The target, a TfoX/Sxy family protein from a Thermoleophilia bacterium, has this sequence: MSPGTGAPEGMRNIGPTTAKWLTEVGIDSPERLRRVGAAEAYRMIKAWRPWDVTLILLWALEGAINDIDWIDVSPERRLELRREVDEVEPD

The starting binder is a nanobody: EVQLVESGGGLVQAGGSLRLSCVASGITISGNILAWYRQPPGNERDWVATILKGSTRYADSVKGRFTVSRDNAKNTLYLQMNSLEPEDTATYYCWDVLNRIWGQGTLVTVSS

Co-folded model of the target and the binder:
């Protein structure tokens, strides 16, 4: 049996691809992910892999931190998170 | 005051080269995730490259032609652009991801 990618394996919503992406940006444990937070982790991964990520990743990270399915991240929380990750300069 | 200032843009013939600089002040860039983006006239900003520690990733359209480097002593991020093509014409921005800071941009025009 092969070990995982060294990322926060076993966290809800976190498959092998997401675990790899987290490790690439230095988030290599569940404790570090919880400390960094979903928004900042998403921003780091998107900066490293801009063409590979969607907002579903953001919901997945939030759910992982809170041990809920990404589908269950509330609309209010999703709006907060979108504001936190907005990188587009205002016109 | 925290800011990023790009320079080195200008007019260049196709096939030519330019080196862009992004000088940071008020912050230290070492250890940060830093990126180059570009905005072609009339279009959205597009990702060019990102540097994280000693690793760099590039957009497919610039791989092999562009190189990102960092000089920590000068607190400066560089973009070496070789074999320039007219479609590289854009305003180039540097972006400090962790500090959420964009530079003001430097215009590169590549003529045929």
């Amino acid at each position: 049996m092969s070990p995982g990618t060294g990322a926060p394996e076993g966290m809800r919503n976190i498959g092998p691809t997401t675990a790899k992406w987290l490790t690439e940006v230095g988030i290599d444990s569940p404790e570090r992910l919880r400390r960094v937070g979903a928004a900042e982790a998403y921003r780091m991964i998107k900066a490293w892999r801009p063409w590979d990520v969607t907002l579903i990743l953001l919901w997945a990270l939030e759910g992982a931190i809170n041990d809920i399915d990404w589908i269950d991240v509330s609309p209010e929380r999703r709006l907060e998170l979108r504001r936190e990750v907005d990188e587009v300069e205002p016109d | 005051e925290v800011q990023l200032v790009e320079s080195g843009g200008g007019l260049v013939q196709a096939g030519g080269s330019l080196r862009l600089s992004c000088v940071a002040s008020g912050i230290t860039i070492s250890g940060n995730i830093l990126a180059w983006y570009r905005q072609p006239p009339g279009n959205e900003r597009d990702w060019v490259a990102t540097i994280l520690k000693g690793s760099t990733r590039y957009a497919d359209s610039v791989k092999g032609r562009f190189t990102v480097s960092r000089d920590n002593a000068k607190n400066t991020l560089y973009l070496q652009m070789n074999s320039l093509e007219p479609e590289d014409t854009a305003t180039y921005y540097c972006w400090d991801v962790l500090n959420r800071i964009w530079g003001q941009g430097t215009l590169v025009t590549v003529s045929s």

The site includes the target's helical residues Val25, Glu40, Arg43, Met44, Ala47, Trp48 and Glu84, along with loop residues at 49–52 and 86–90. Numbering runs sequentially along each chain, and all substitutions are in the binder. Every structure and binding outcome here comes from computation, not from measurement.

How does Thr50Ser + Thr56Arg, in CDR2, compare with the starting design? It is less likely to bind, by the model. Ser50 keeps threonine's hydrogen bond to the backbone of target Ala47 but, lacking a methyl group, stops packing against that residue. Position 56 only grazes target Trp48 either way. New contacts from binder Ile33 and Val97 evidently do not compensate.

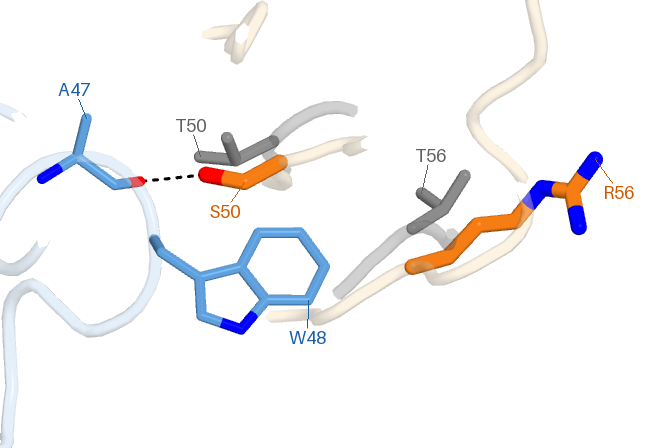
Thr50Ser + Thr56Arg near target Ala47 and Trp48, with old side chains in gray, new ones in orange and target residues in blue. Dashes in these pictures mark polar contacts in a single prediction; only those that persist from model to model count as bonds in the text.

What does Leu52Ser + Arg57Lys do in the same loop? The model makes binding far less likely and finds no reliable placement for the binder. Leu52 lies against target Val25 and Trp48, a greasy patch ill suited to a small polar serine. Arg57 packs against target Trp48 and Arg49 and hydrogen-bonds to the Trp48 backbone; lysine keeps its charge but lacks its flat guanidinium group. Either loss could be responsible.

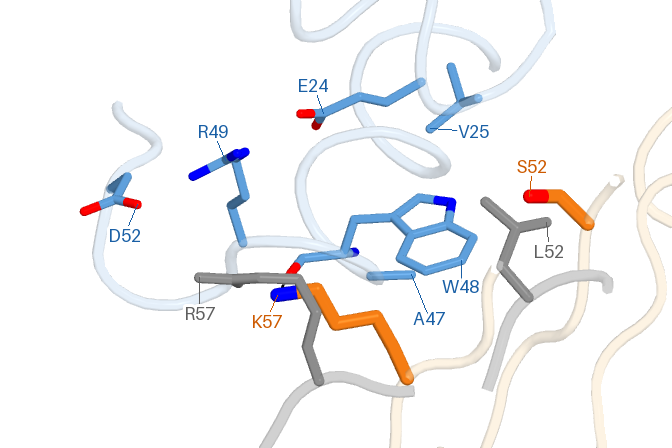
Leu52Ser + Arg57Lys beside target Val25, Trp48 and Arg49.

How does Leu52Met + Ser55Lys fare? This design is less likely to bind, by the model. Met52 still touches target Val25 and Trp48, and Lys55 still touches Trp48. Farther away, however, the framework loses its hold on target Glu89, both the salt bridge from Arg45 and the packing from Trp102. The two flexible side chains may seat the binder differently.

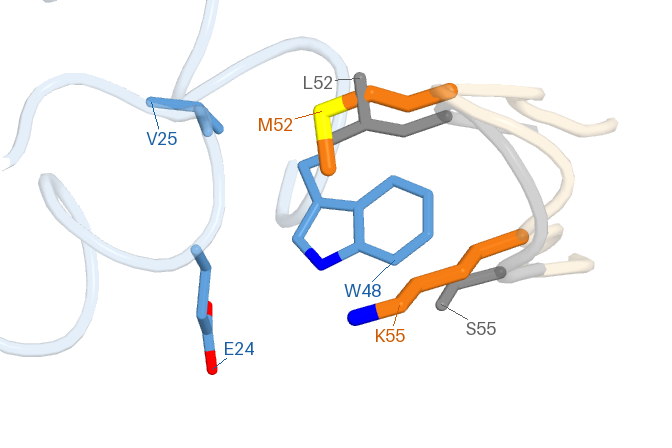
Leu52Met + Ser55Lys beside target Val25 and Trp48.

What follows from Ser55Val + Ala59Gly, also in CDR2? Binding becomes more likely in the model, so this replaces the start as the best design so far. Val55 takes over serine's contact with target Trp48, plausibly offering the aromatic ring a better nonpolar partner. Gly59 gives up most of alanine's contact with target Trp51. Neither substitution is tested alone, so the credit belongs to the pair.

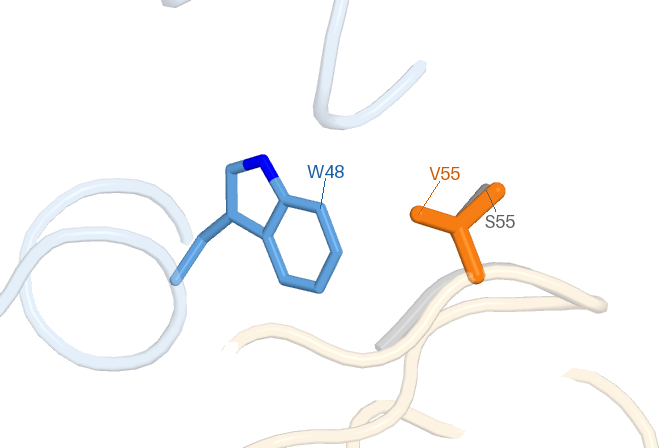
Ser55Val next to target Trp48.

What is the effect of Trp95Phe in CDR3? The design is far less likely to bind, by the model, which can no longer dock it with confidence. Trp95 packs against target Glu87. Since this is the only substitution, aromatic character alone seems insufficient, and the larger indole ring may be needed to fill the space or support the binder's loop.

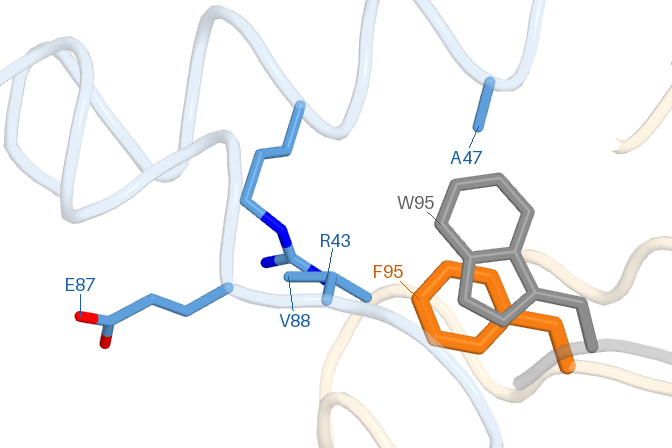
Trp95Phe amid target Arg43, Ala47, Glu87 and Val88.

Where does Leu52Trp + Arg57Ile leave the design? By the model, it is much less likely to bind, and its position on the target is uncertain. Tryptophan may be too bulky for leucine's place against target Val25 and Trp48, while isoleucine has no polar side chain to reproduce Arg57's hydrogen bond to the Trp48 backbone.

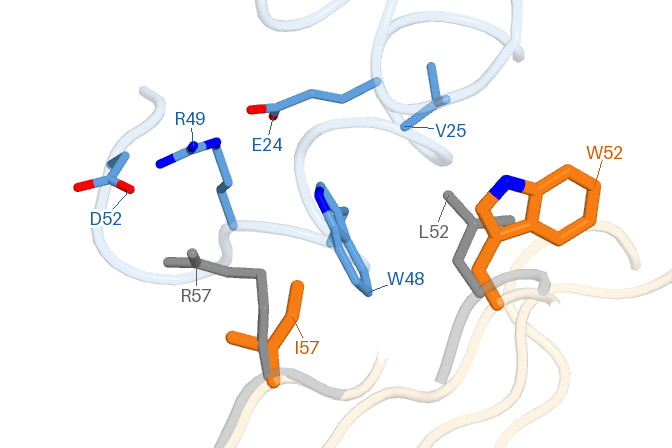
Leu52Trp + Arg57Ile, overlaid on the earlier design's pose, near target Val25, Trp48 and Arg49.

What about Leu52Ile alone? The model finds it more likely to bind, and it becomes the best design so far, keeping Val55 and Gly59. Isoleucine touches the same target residues as leucine, Val25 and Trp48, so the contacts do not explain the gain. Its branch next to the backbone may steady the loop or fit the patch more snugly.

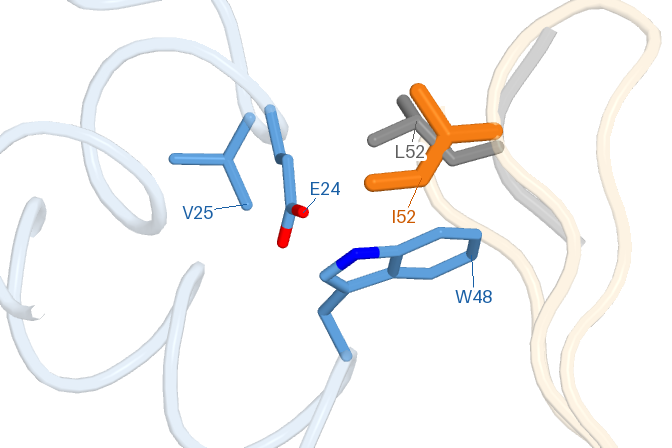
Leu52Ile beside target Val25 and Trp48.

How does the model judge Ile33Val + Thr50Leu? Binding is far less likely, with no dependable arrangement of the two chains. Valine shortens the CDR1 side chain that rests on target Met44. Leucine removes the hydroxyl that presumably makes Thr50's hydrogen bond to the backbone of target Ala47, and adds bulk beside target Trp48. The two effects cannot be separated here.

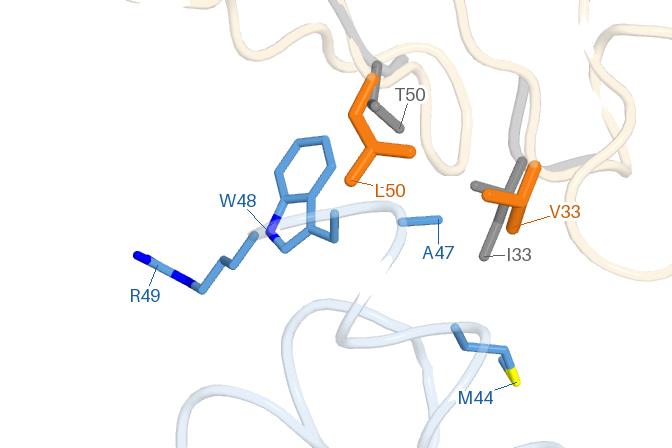
Ile33Val + Thr50Leu, overlaid on the earlier design's pose, near target Met44, Ala47 and Trp48.

What happens with Ile52Ala + Val55Pro? This design is far less likely to bind, by the model, and settles into no clear binding mode. Both original residues lie against target Trp48, and Ile52 also reaches target Val25. Alanine probably leaves that surface poorly covered, while proline restricts the backbone and may reshape CDR2.

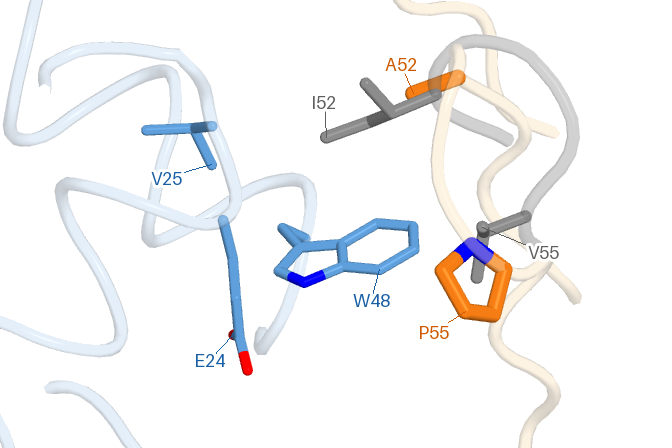
Ile52Ala + Val55Pro, overlaid on the earlier design's pose, near target Val25 and Trp48.

What comes of Thr56Ser + Arg57Gly? The modelled likelihood of binding drops sharply, and the binder cannot be placed reliably. Thr56 hardly meets target Trp48, whereas glycine removes the whole side chain that Arg57 lays against target Trp48 and Arg49. Position 57 is therefore the likelier cause, though it is not isolated.

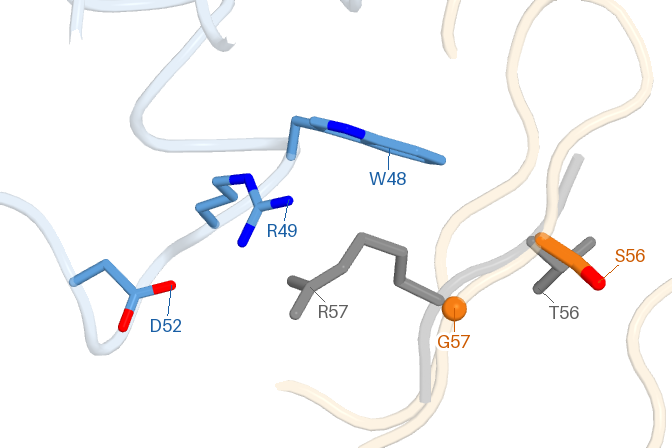
Thr56Ser + Arg57Gly, overlaid on the earlier design's pose, near target Trp48, Arg49 and Asp52.

How does Thr50Ser + Thr56Val turn out? It is less likely to bind, by the model, than the best design so far. Ser50 again keeps the hydrogen bond to target Ala47 but loses the packing there, and Val56 only brushes target Trp48. Extra contacts from binder Ile33 and Val97 do not rescue it. A similar result with two different residues at 56 suggests that Thr50's methyl group matters.

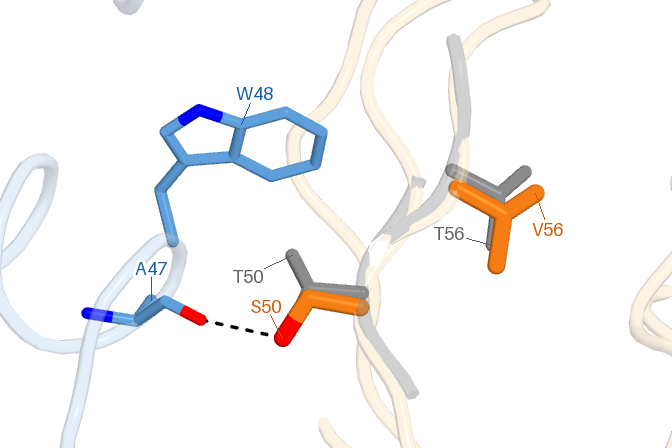
Thr50Ser + Thr56Val near target Ala47 and Trp48.

What does Ile52Val do? It is about as likely to bind, by the model, and Ile52 stays. The shorter valine loses target Val25 but still packs against target Trp48. This suggests that reaching Val25 matters less than presenting Trp48 with a compact side chain branched near the backbone.

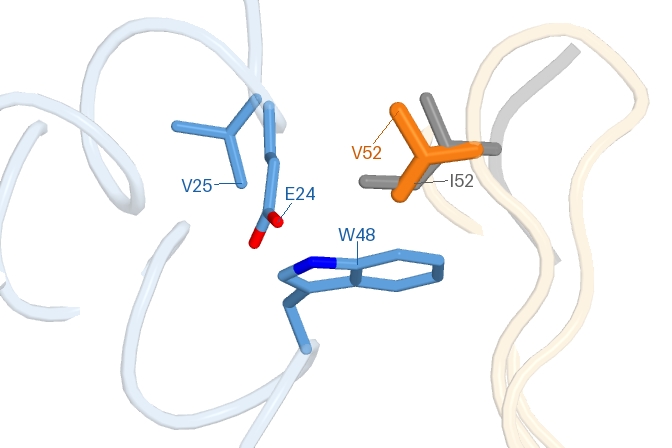
Ile52Val beside target Val25 and Trp48.

What is the result of Asn32Ser + Gly54Asp, in CDR1 and CDR2? The design is more likely to bind, by the model, and both substitutions join the best design so far. Neither position touches the target consistently, before or after, so direct contacts offer no explanation. An effect on loop shape or overall charge is possible.

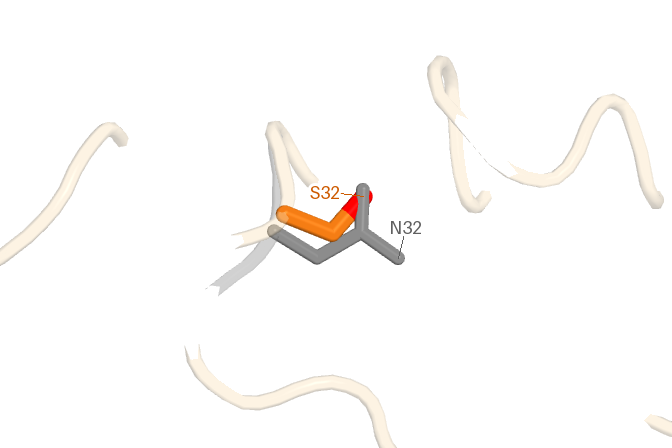
Asn32Ser, with no target residue close enough to be drawn.

How does Ile33Leu compare? The model rates it less likely to bind. Leucine still packs against target Met44, but a salt bridge that binder Arg100 now makes with target Glu40 disappears. The different branching may shift the binder enough to separate those charges.

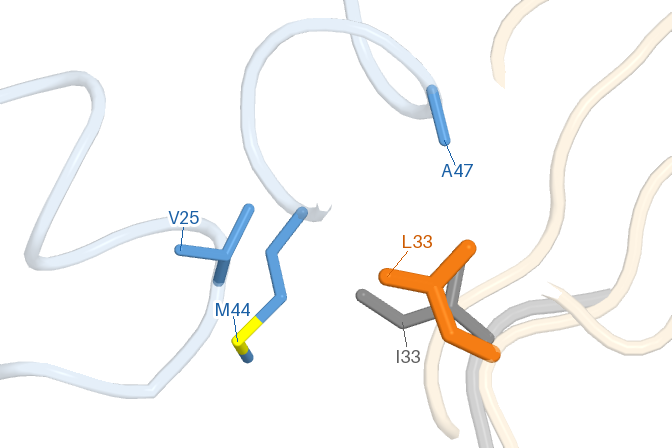
Ile33Leu near target Val25, Met44 and Ala47.

What does the model make of Arg57His + Leu98Val? Binding is much less likely, and no trustworthy complex emerges. In the best design so far, Arg57 forms a salt bridge with target Asp52 in addition to its contacts with target Trp48 and Arg49. Histidine, shorter and mostly neutral, is unlikely to replace it. In CDR3, valine may also fall short of target Met44, which Leu98 touches.

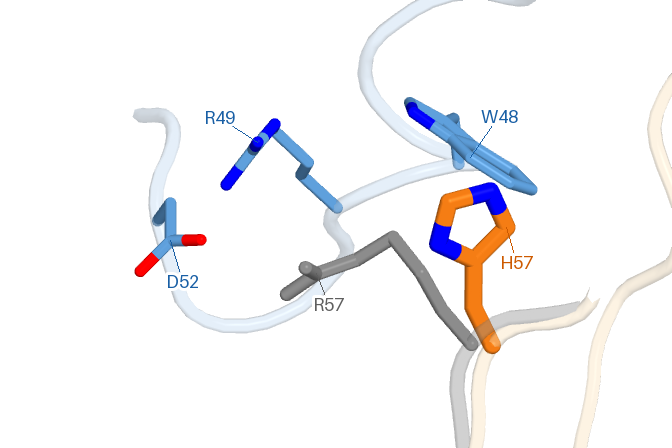
Arg57His, overlaid on the earlier design's pose, near target Trp48, Arg49 and Asp52.

What happens under Arg57Ile + Arg100His? By the model, this design is far less likely to bind, with no well-defined position on the target. Isoleucine cannot pair with target Asp52. Histidine probably cannot match CDR3's Arg100, which pairs with target Glu40, packs against target Arg43 and hydrogen-bonds to the backbone of target Glu84. Both arginines sit near positive target residues, yet their favorable contacts seem to outweigh the repulsion.

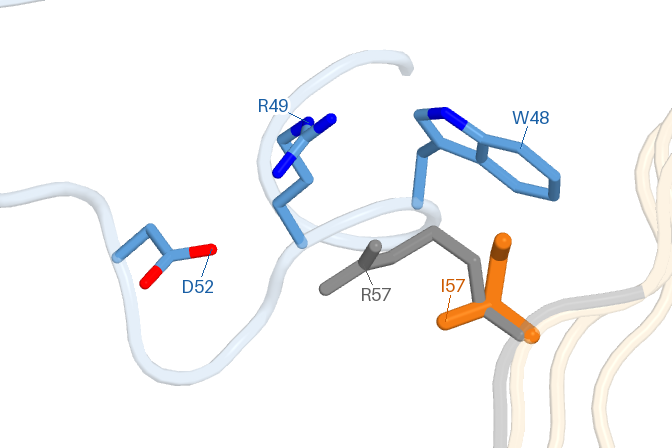
Arg57Ile, overlaid on the earlier design's pose, near target Trp48, Arg49 and Asp52.

How does Thr50Leu + Val97Trp fare? It is far less likely to bind, by the model, which cannot settle on an orientation. Thr50 and CDR3's Val97 both pack against target Ala47, and Val97 makes a backbone hydrogen bond with target Arg43. Larger side chains probably crowd this close approach to the helix, and leucine again removes Thr50's hydroxyl.

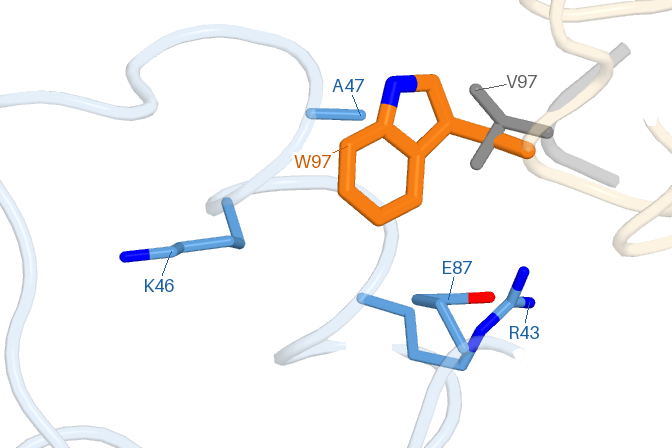
Val97Trp, overlaid on the earlier design's pose, near target Arg43, Ala47 and Glu87.

The best design overall carries Asn32Ser + Leu52Ile + Gly54Asp + Ser55Val + Ala59Gly. The model places it confidently and finds it far more likely to bind than the start. Its sequence is: EVQLVESGGGLVQAGGSLRLSCVASGITISGSILAWYRQPPGNERDWVATIIKDVTRYGDSVKGRFTVSRDNAKNTLYLQMNSLEPEDTATYYCWDVLNRIWGQGTLVTVSS

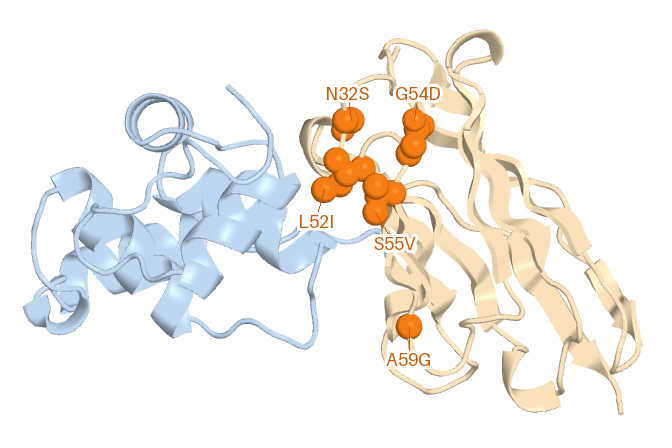
The whole final complex, with the target in pale blue, the binder in pale orange and side chains that differ from the start as orange spheres.

The predictions favor a binder that surrounds target Trp48 with compact, branched side chains: isoleucine or valine at 52, valine at 55, and threonine at 50, which also hydrogen-bonds to target Ala47. They favor Ile33 and Leu98 against target Met44, Val97 against target Ala47, and Trp95 against target Glu87. Long, positive Arg57 and Arg100 suit target Asp52 and Glu40 and also reach the target's backbone. In the framework, which is never varied, Trp47 and Asp60 meet target Trp51, while Arg45, Tyr93 and Trp102 hold the target's loop around Glu89 and Pro90. Gly59, Ser32 and Asp54 accompany predicted gains despite little or no contact.

The clearest things to avoid, each tested alone, are phenylalanine at 95 and leucine at 33. On the evidence of paired substitutions, the predictions also disfavor replacing Arg57 or Thr50, putting a tiny or very bulky residue at 52, and crowding target Ala47.